Mutating a minibinder against UPF0102 protein A2365_01075

The target was UPF0102 protein A2365_01075, from the Parcubacteria group.

Target sequence: MDGKKKKNNKKLGKIGEEMAEDFLKKKGYDVVDRNFRTKWGEIDLVCRKKDVIIFVEVKTRIGEKFGLPEDAFNKDKMFRLRRNADAYMAFNAKQFSSYKIEGVCIVMDERELDRARRIDHYEDLN

Starting binder: DIIKEMLTSPPYDTDNMTPEEFKEYDRDFRETMKEVIEILKKSGLLGEDNEWYKELEKELKEEEQ

The predicted pose of the binder on its target:
């Protein structure tokens, strides 16, 4: 039942993550891990800014018509991300004492799926 | 390293979890993290100023059943 649609979403997701990484680097974030896996899931990007670790969820969407922020960062997704963040913190307990959760939504051009029309950054998703 | 093993293995398939699967996922997380925190405390790896584990520990204790 998976198949074509699932594979296309994976490719689009990887492109979006690369765009999000470049975007965050330009804003002064240091990207320290990508696609970090824990027992309870996966973290798209792990960033650092000074003494604060920042876990970033990346969502890629096509065009403006379907874009609602709550679709990108719903409650269940955020709950799982917080669990994975806690696992990462335990793994690195000596280095970091607090974290933030942020989101990046890459809005892709409807005509060119490798071009971002807009990048939205949500800095308060805790 | 035992903490690394506890935090990474065996992975859950988080896609399309049923409510029953999610319940076990969360139970396992809570029990695992209680153990990991205790190990970190006993080994001296958590500083007194570490805000993360204090908040997590409070959350874990507030969960009944």
């Amino acid at each position: 039942m998976d198949g074509k649609k699932k594979k296309n979403n994976k490719k689009l997701g990887k492109i979006g993550e690369e765009m999000a990484e470049d975007f965050l680097k330009k804003k002064g974030y240091d990207v320290v891990d990508r696609n970090f896996r824990t027992k309870w899931g996966e973290i798209d990007l792990v960033c650092r800014k000074k003494d604060v670790i920042i876990f970033v969820e990346v969502k890629t969407r096509i065009g403006e018509k379907f874009g609602l922020p709550e679709d990108a960062f719903n409650k269940d997704k955020m709950f799982r991300l917080r669990r994975n963040a806690d696992a990462y913190m335990a793994f690195n307990a000596k280095q970091f004492s607090s974290y933030k959760i942020e989101g990046v939504c890459i809005v892709m051009d409807e005509r060119e799926l490798d071009r971002a029309r807009r990048i939205d950054h949500y800095e308060d998703l805790n | 390293d035992i903490i690394k093993e506890m935090l990474t293995s065996p992975p859950y398939d988080t896609d399309n979890m049923t409510p029953e699967e999610f319940k076990e996922y969360d139970r396992d997380f809570r029990e695992t993290m209680k153990e990991v925190i205790e190990i970190l405390k006993k080994s001296g790896l958590l500083g007194e100023d570490n805000e993360w584990y204090k908040e997590l520990e409070k959350e874990l204790k507030e969960e009944e059943q």

However plausible they look, the structures and binding effects here were all computed, and none was measured.

The first variant changed Thr8 to Val in the binder's first helix, which I read as a non-event for predicted binding. Both side chains only grazed the target's Arg37, Thr38 and Lys39, so the hydroxyl probably had little to do. The binder's Asp28 lost a hydrogen bond to target Trp40 at no evident cost. The starting sequence remained the working design.

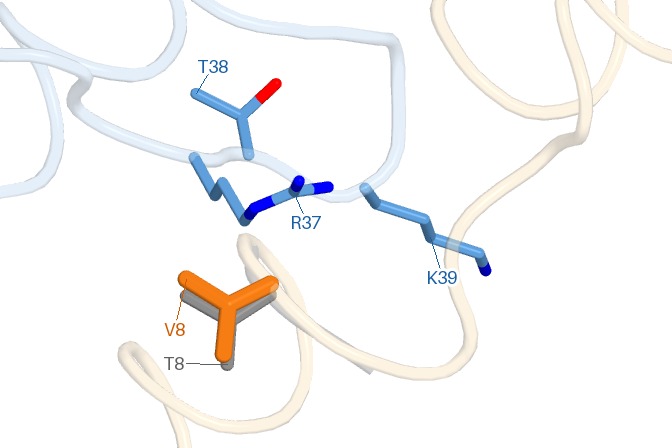
Thr8 to Val beside target Arg37, Thr38 and Lys39, with the old side chain gray, the new one orange and target residues blue. Here and below, any dashes link polar atoms that lie close in one sampled model; the text follows the consensus of the predictions, so the two can differ.

After Asp1 to Ser and Leu45 to Lys, made together, the binder showed a predicted gain in affinity. Position 1 had no lasting contact either way. In a binder loop, Leu45 had rested against target Lys94, whereas the lysine only brushed Ala93 and Lys94. Farther off, the binder's Glu63 gained a salt bridge to target Arg83. These contacts don't clearly explain the gain, and neither mutation can be credited alone. Both entered the working design.

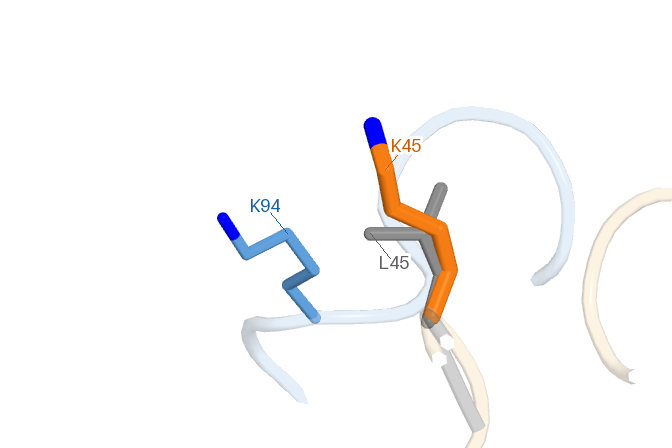
Leu45 to Lys beside target Lys94.

In the Leu56 to Gln variant, the binder's modelled hold on the target was weaker. The leucine, in the third helix, had packed against target Asp86. Glutamine hydrogen-bonded to that residue instead, and the binder's Glu63 lost its salt bridge. A polar group must shed water to form an interface hydrogen bond, so the trade may have been worth less than the original packing. Leu56 stayed.

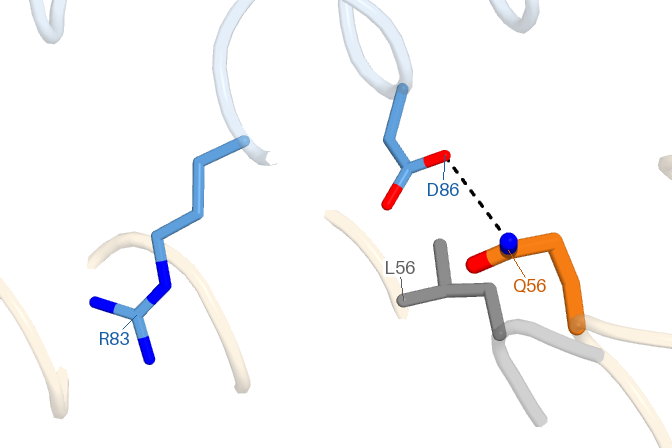
Leu56 to Gln with target Arg83 and Asp86.

Glu63 to Lys, near the binder's C-terminus, made no real difference to predicted binding. The glutamate's salt bridge with target Arg83 disappeared, and the lysine found no steady partner. Since even a charge reversal was tolerated, that bridge probably contributed little. The working design was unchanged.

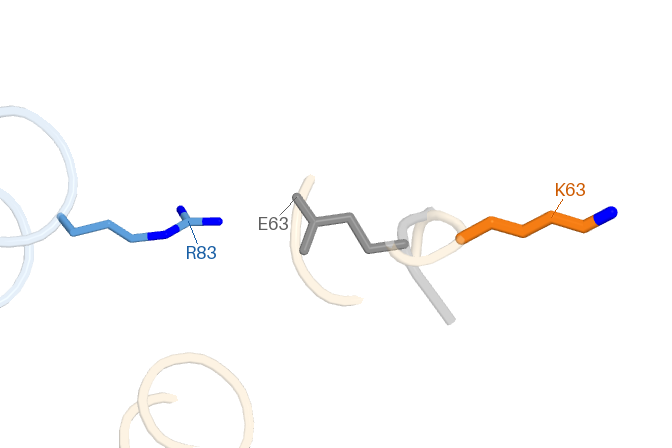
Position 63, changed from Glu to Lys, and target Arg83.

After Phe22 to Ile in the second helix, computed affinity was on a par with the working design. The phenylalanine had packed on target Phe79, while isoleucine made no lasting contact. The binder's Tyr25 picked up packing on Phe79, which may have compensated. The mutation was not kept.

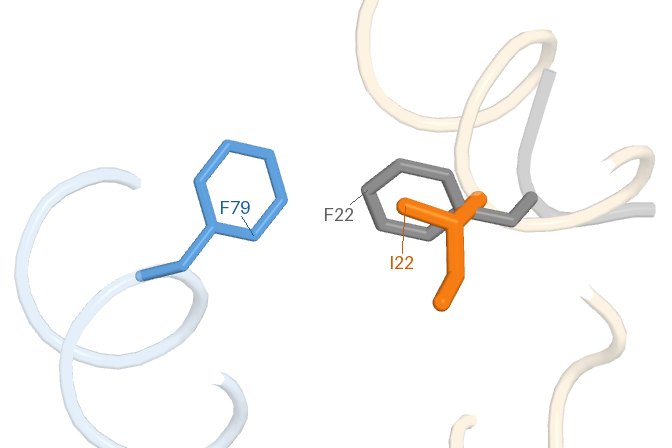
Phe22 to Ile near target Phe79.

With Tyr25 to Trp, also in the second helix, the predicted hold was stronger. Tyrosine had packed on target Trp40 and hydrogen-bonded to its backbone. Tryptophan did both and also lay against the target's Phe79, Arg80 and Arg83, while the backbone of binder Thr14 gained a hydrogen bond to Arg80. A broad indole suits aromatic neighbors and flat arginine groups, and it probably helped by spanning the target's Trp40 loop and the adjacent helix. Trp25 joined the working design.

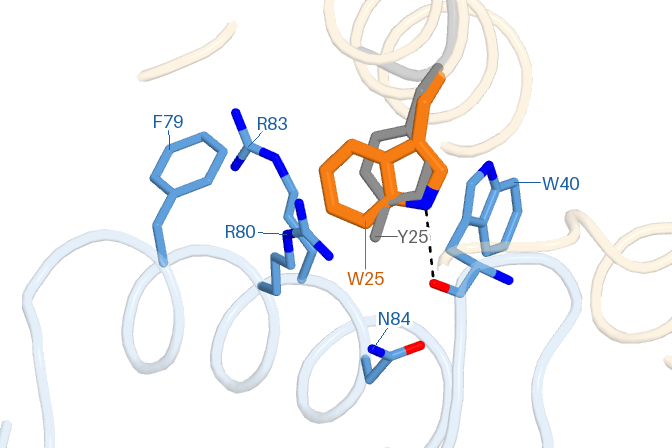
Tyr25 to Trp among target Trp40, Phe79, Arg80, Arg83 and Asn84.

Trp25 to Leu came out as a loss for predicted binding. Leucine still packed on the target's Trp40 and Arg83, but it missed Phe79 and Arg80 and had no side-chain donor for the hydrogen bond to Trp40's backbone. The binder's Glu59 also lost its salt bridge to target Arg83. Alongside the tyrosine result, this suggested that the site rewarded a large ring able to donate a hydrogen bond. Trp25 was retained.

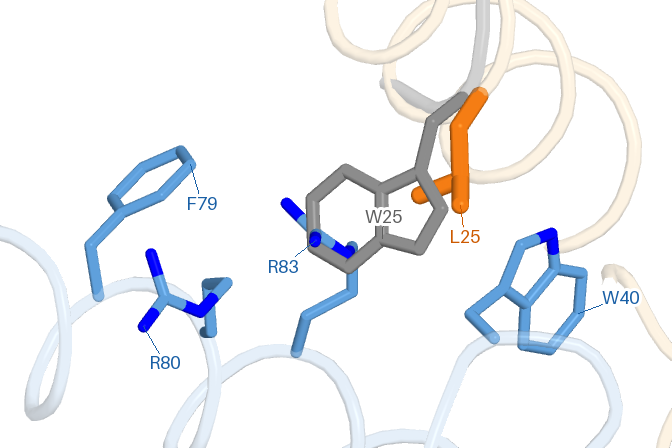
Trp25 to Leu among target Trp40, Phe79, Arg80 and Arg83.

After Tyr12 to His, in the loop following the binder's first helix, predicted affinity stayed level. Both residues packed on the target's Lys39 and Trp40 and made a backbone-to-backbone hydrogen bond with Lys39. That bond needs no particular side chain, and the smaller ring apparently covered enough surface. The working design kept Tyr12.

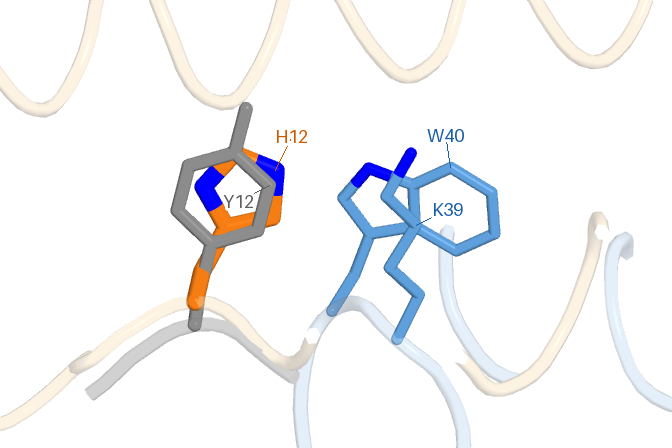
Tyr12 to His beside target Lys39 and Trp40.

In the variant combining Phe22 to Asp with Glu51 to Thr, the modelled grip was weaker. Phe22 had been packing on the target's Phe79 and Arg80. Aspartate replaced this with a salt bridge to Arg80, and the binder's Asp26 also came off Phe79. In the third helix, Thr51 preserved the backbone hydrogen bond with target Ser97 and added one from its side chain. The new polar contacts may not have repaid the lost packing, though either mutation could have been responsible. Neither was kept.

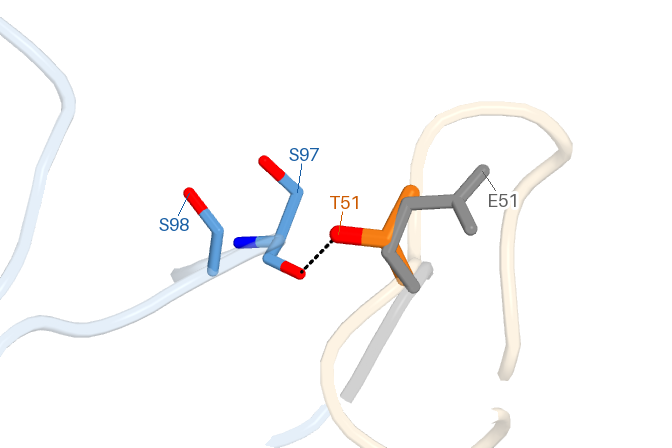
Glu51 to Thr beside target Ser97 and Ser98.

Lys4 to Met together with Leu56 to Ala was a large loss for predicted binding. Lys4, in the first helix, had packed on target Phe91, and Leu56 on target Asp86, but neither replacement made steady contact. The binder's Leu7 also lost its backbone bond to target Lys39 and its packing on Trp40 and Ala90, with binder Met6 taking over at Lys39 and Trp40. That looked like a shifted first helix, although I couldn't divide the blame between the mutations. Both were dropped.

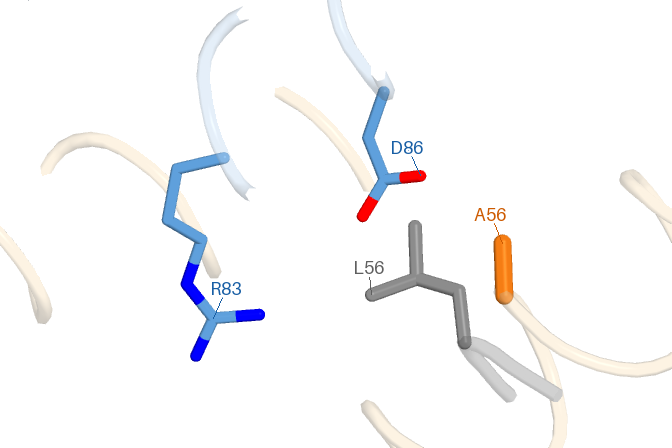
Leu56 to Ala with target Arg83 and Asp86.

After Phe29 to His in the second helix, the binder showed a predicted drop in affinity. Histidine packed on the target's Trp40 and Arg83, as phenylalanine had, and added a hydrogen bond to Arg83's backbone. My inference was that a larger, nonpolar ring filled this space better and cost less to take out of water. Phe29 stayed.

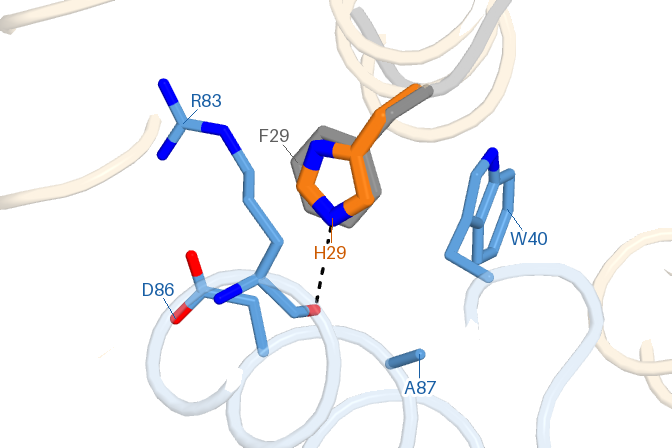
Phe29 to His among target Trp40, Arg83, Asp86 and Ala87.

With Leu46 to Ile, in the loop before the third helix, the computed hold was weaker. Leucine had only skimmed target Ala93, and isoleucine only skimmed Lys94, so local contacts explained little. Elsewhere, binder Lys4 left target Phe91, and binder Leu7 lost its backbone bond to Lys39 and its packing on Ala90. Branching closer to the backbone may have disturbed how the binder's helices sat together. Leu46 was retained.

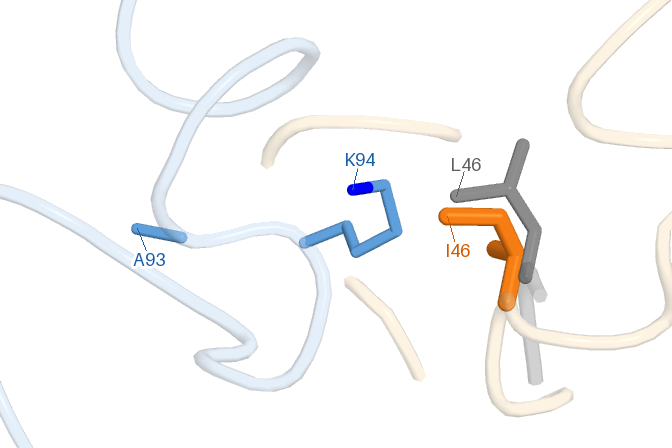
Leu46 to Ile near target Ala93 and Lys94.

As I read the prediction, Asp28 to Gln was a loss for binding. From the second helix, aspartate had formed a salt bridge with target Lys39 and a hydrogen bond with Trp40, while the longer, neutral glutamine hardly reached either. The binder's Glu51 also lost its backbone bond with target Ser97. Since the Trp40 bond had vanished harmlessly in the Thr8 variant, I suspected the charge mattered more. The working design kept Asp28.

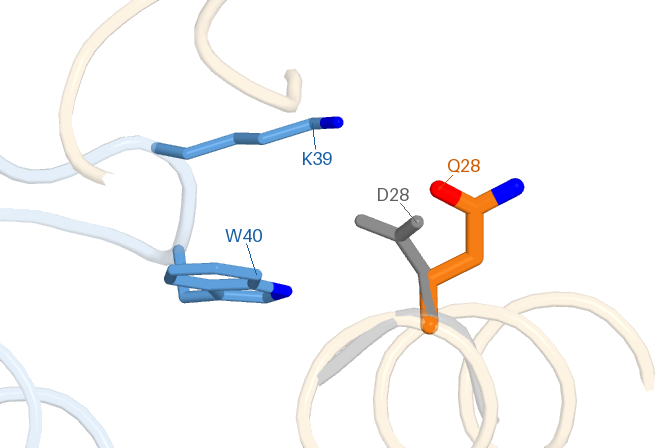
Asp28 to Gln beside target Lys39 and Trp40.

After Arg30 to Val, also in the second helix, predicted affinity matched the working design. The arginine had sat close to target Arg83, positive beside positive, and valine made only glancing contact. Any repulsion was perhaps already softened by nearby acidic residues. The mutation was not carried forward.

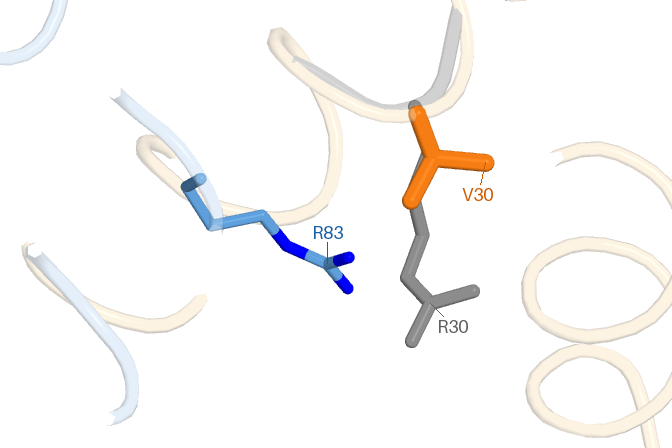
Arg30 to Val near target Arg83.

In the variant pairing Phe29 to Met with Asp49 to Glu, the modelled hold was much weaker. Methionine still packed on the target's Trp40 and Arg83, and loop position 49 only grazed target Ser97 with either acid. Binder Thr14 lost its bond to target Arg80, and binder Trp52 its packing on Ser97. Losing the flat, nonpolar ring at 29 would fit the histidine result, but the contacts didn't explain so large a drop, and Glu49 could have contributed. Neither mutation was kept.

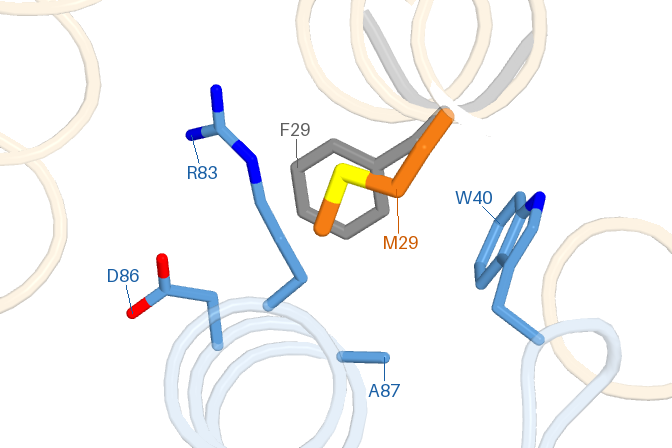
Phe29 to Met among target Trp40, Arg83, Asp86 and Ala87.

Phe22 to Lys with Leu40 to Ile, both in the second helix, counted as a loss for predicted binding. Lysine gave up the packing on target Phe79 and Arg80 and placed a positive charge near Arg80, which lost its bond to binder Thr14. Ile40 packed on the target's Ala90 and Ala93, as leucine had. The lysine seemed the likelier cause, but it was not tested alone. Both were dropped.

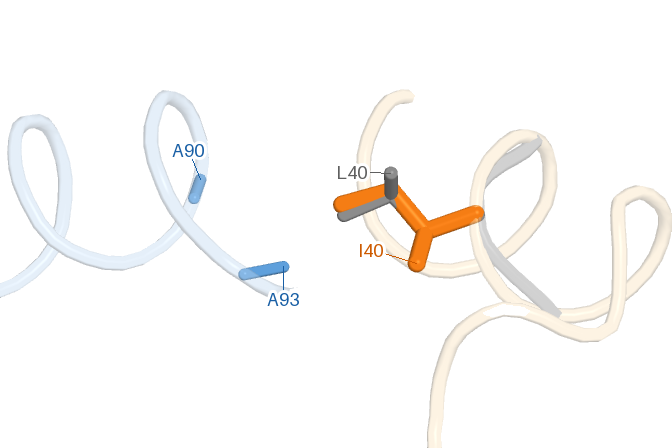
Leu40 to Ile beside target Ala90 and Ala93.

After Glu59 to Asp in the third helix, computed affinity was about the same. The shorter acid still formed the salt bridge to target Arg83, so length seemed unimportant. Binder Thr14 lost its bond to target Arg80 here too, suggesting that this bond was dispensable. Glu59 stayed.

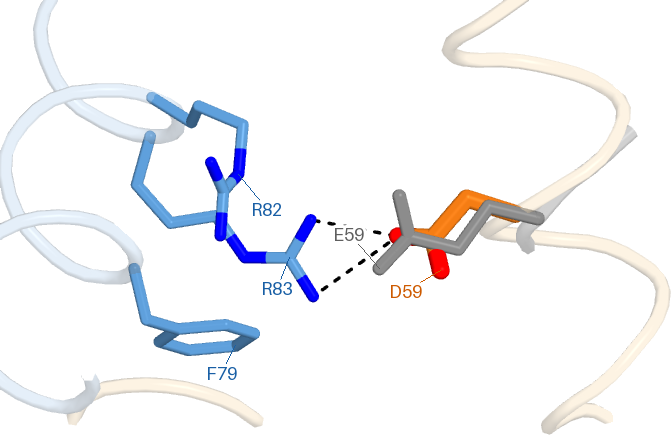
Glu59 to Asp near target Phe79, Arg82 and Arg83.

With Asn50 to Gln, just before the third helix, the predicted hold was stronger. Asparagine had hydrogen-bonded to the backbone of target Ala93. Glutamine bonded to the backbone of Phe96 instead and packed on Ser97, while the backbone of binder Gly44 gained a hydrogen bond to target Lys94. Binder Lys45 and Trp52 lost some packing on this target loop, but the longer amide probably fitted it better overall. Gln50 entered the working design.

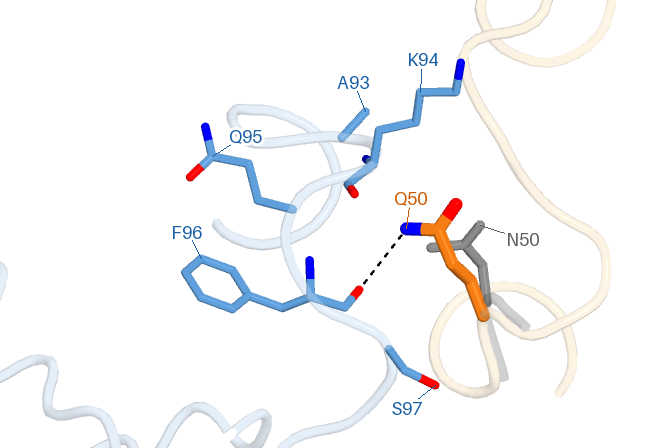
Asn50 to Gln along target Ala93, Lys94, Gln95, Phe96 and Ser97.

That made the best design overall, carrying Asp1 to Ser, Tyr25 to Trp, Leu45 to Lys and Asn50 to Gln. It was predicted to bind far better than the start, with a confidently modelled interface.

Final binder: SIIKEMLTSPPYDTDNMTPEEFKEWDRDFRETMKEVIEILKKSGKLGEDQEWYKELEKELKEEEQ

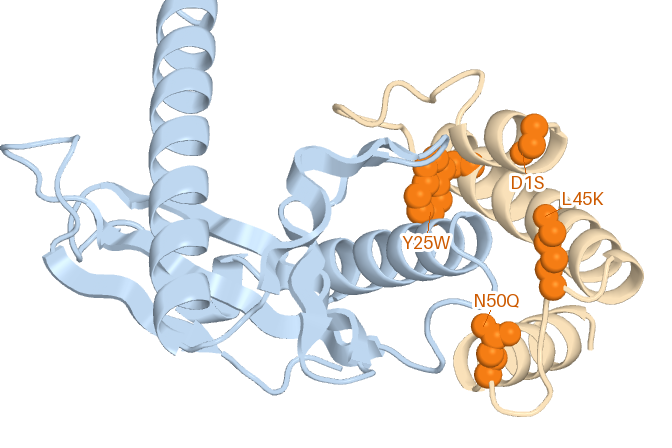
The final complex, with the target pale blue, the binder pale orange and side chains that differ from the start as orange spheres.

For this target, the predictions favored surrounding its Trp40 and the neighboring helix with large, mostly nonpolar side chains. On the binder, that meant tryptophan at 25, reaching across to target Phe79, Arg80 and Arg83, and phenylalanine at 29. They also favored a short acid at 28 for target Lys39, leucine at 56 against target Asp86, and glutamine at 50 for the backbone of target Phe96. Binder Leu7, lying on target Trp40, Ala87, Ala90 and Phe91, and binder Trp52, on target Met89, Ala90 and Tyr99, supplied further packing, though neither was mutated.

The predictions argued against shrinking position 25, neutralizing 28, or trading packing for a hydrogen bond at 29 or 56. Leucine at 46 was also worth preserving despite its slight contact with the target. Charges at 22 looked unfavorable, but were only tested alongside other mutations. Binder positions 8, 12, 30, 59 and 63 tolerated the substitutions tried, with no predicted gain.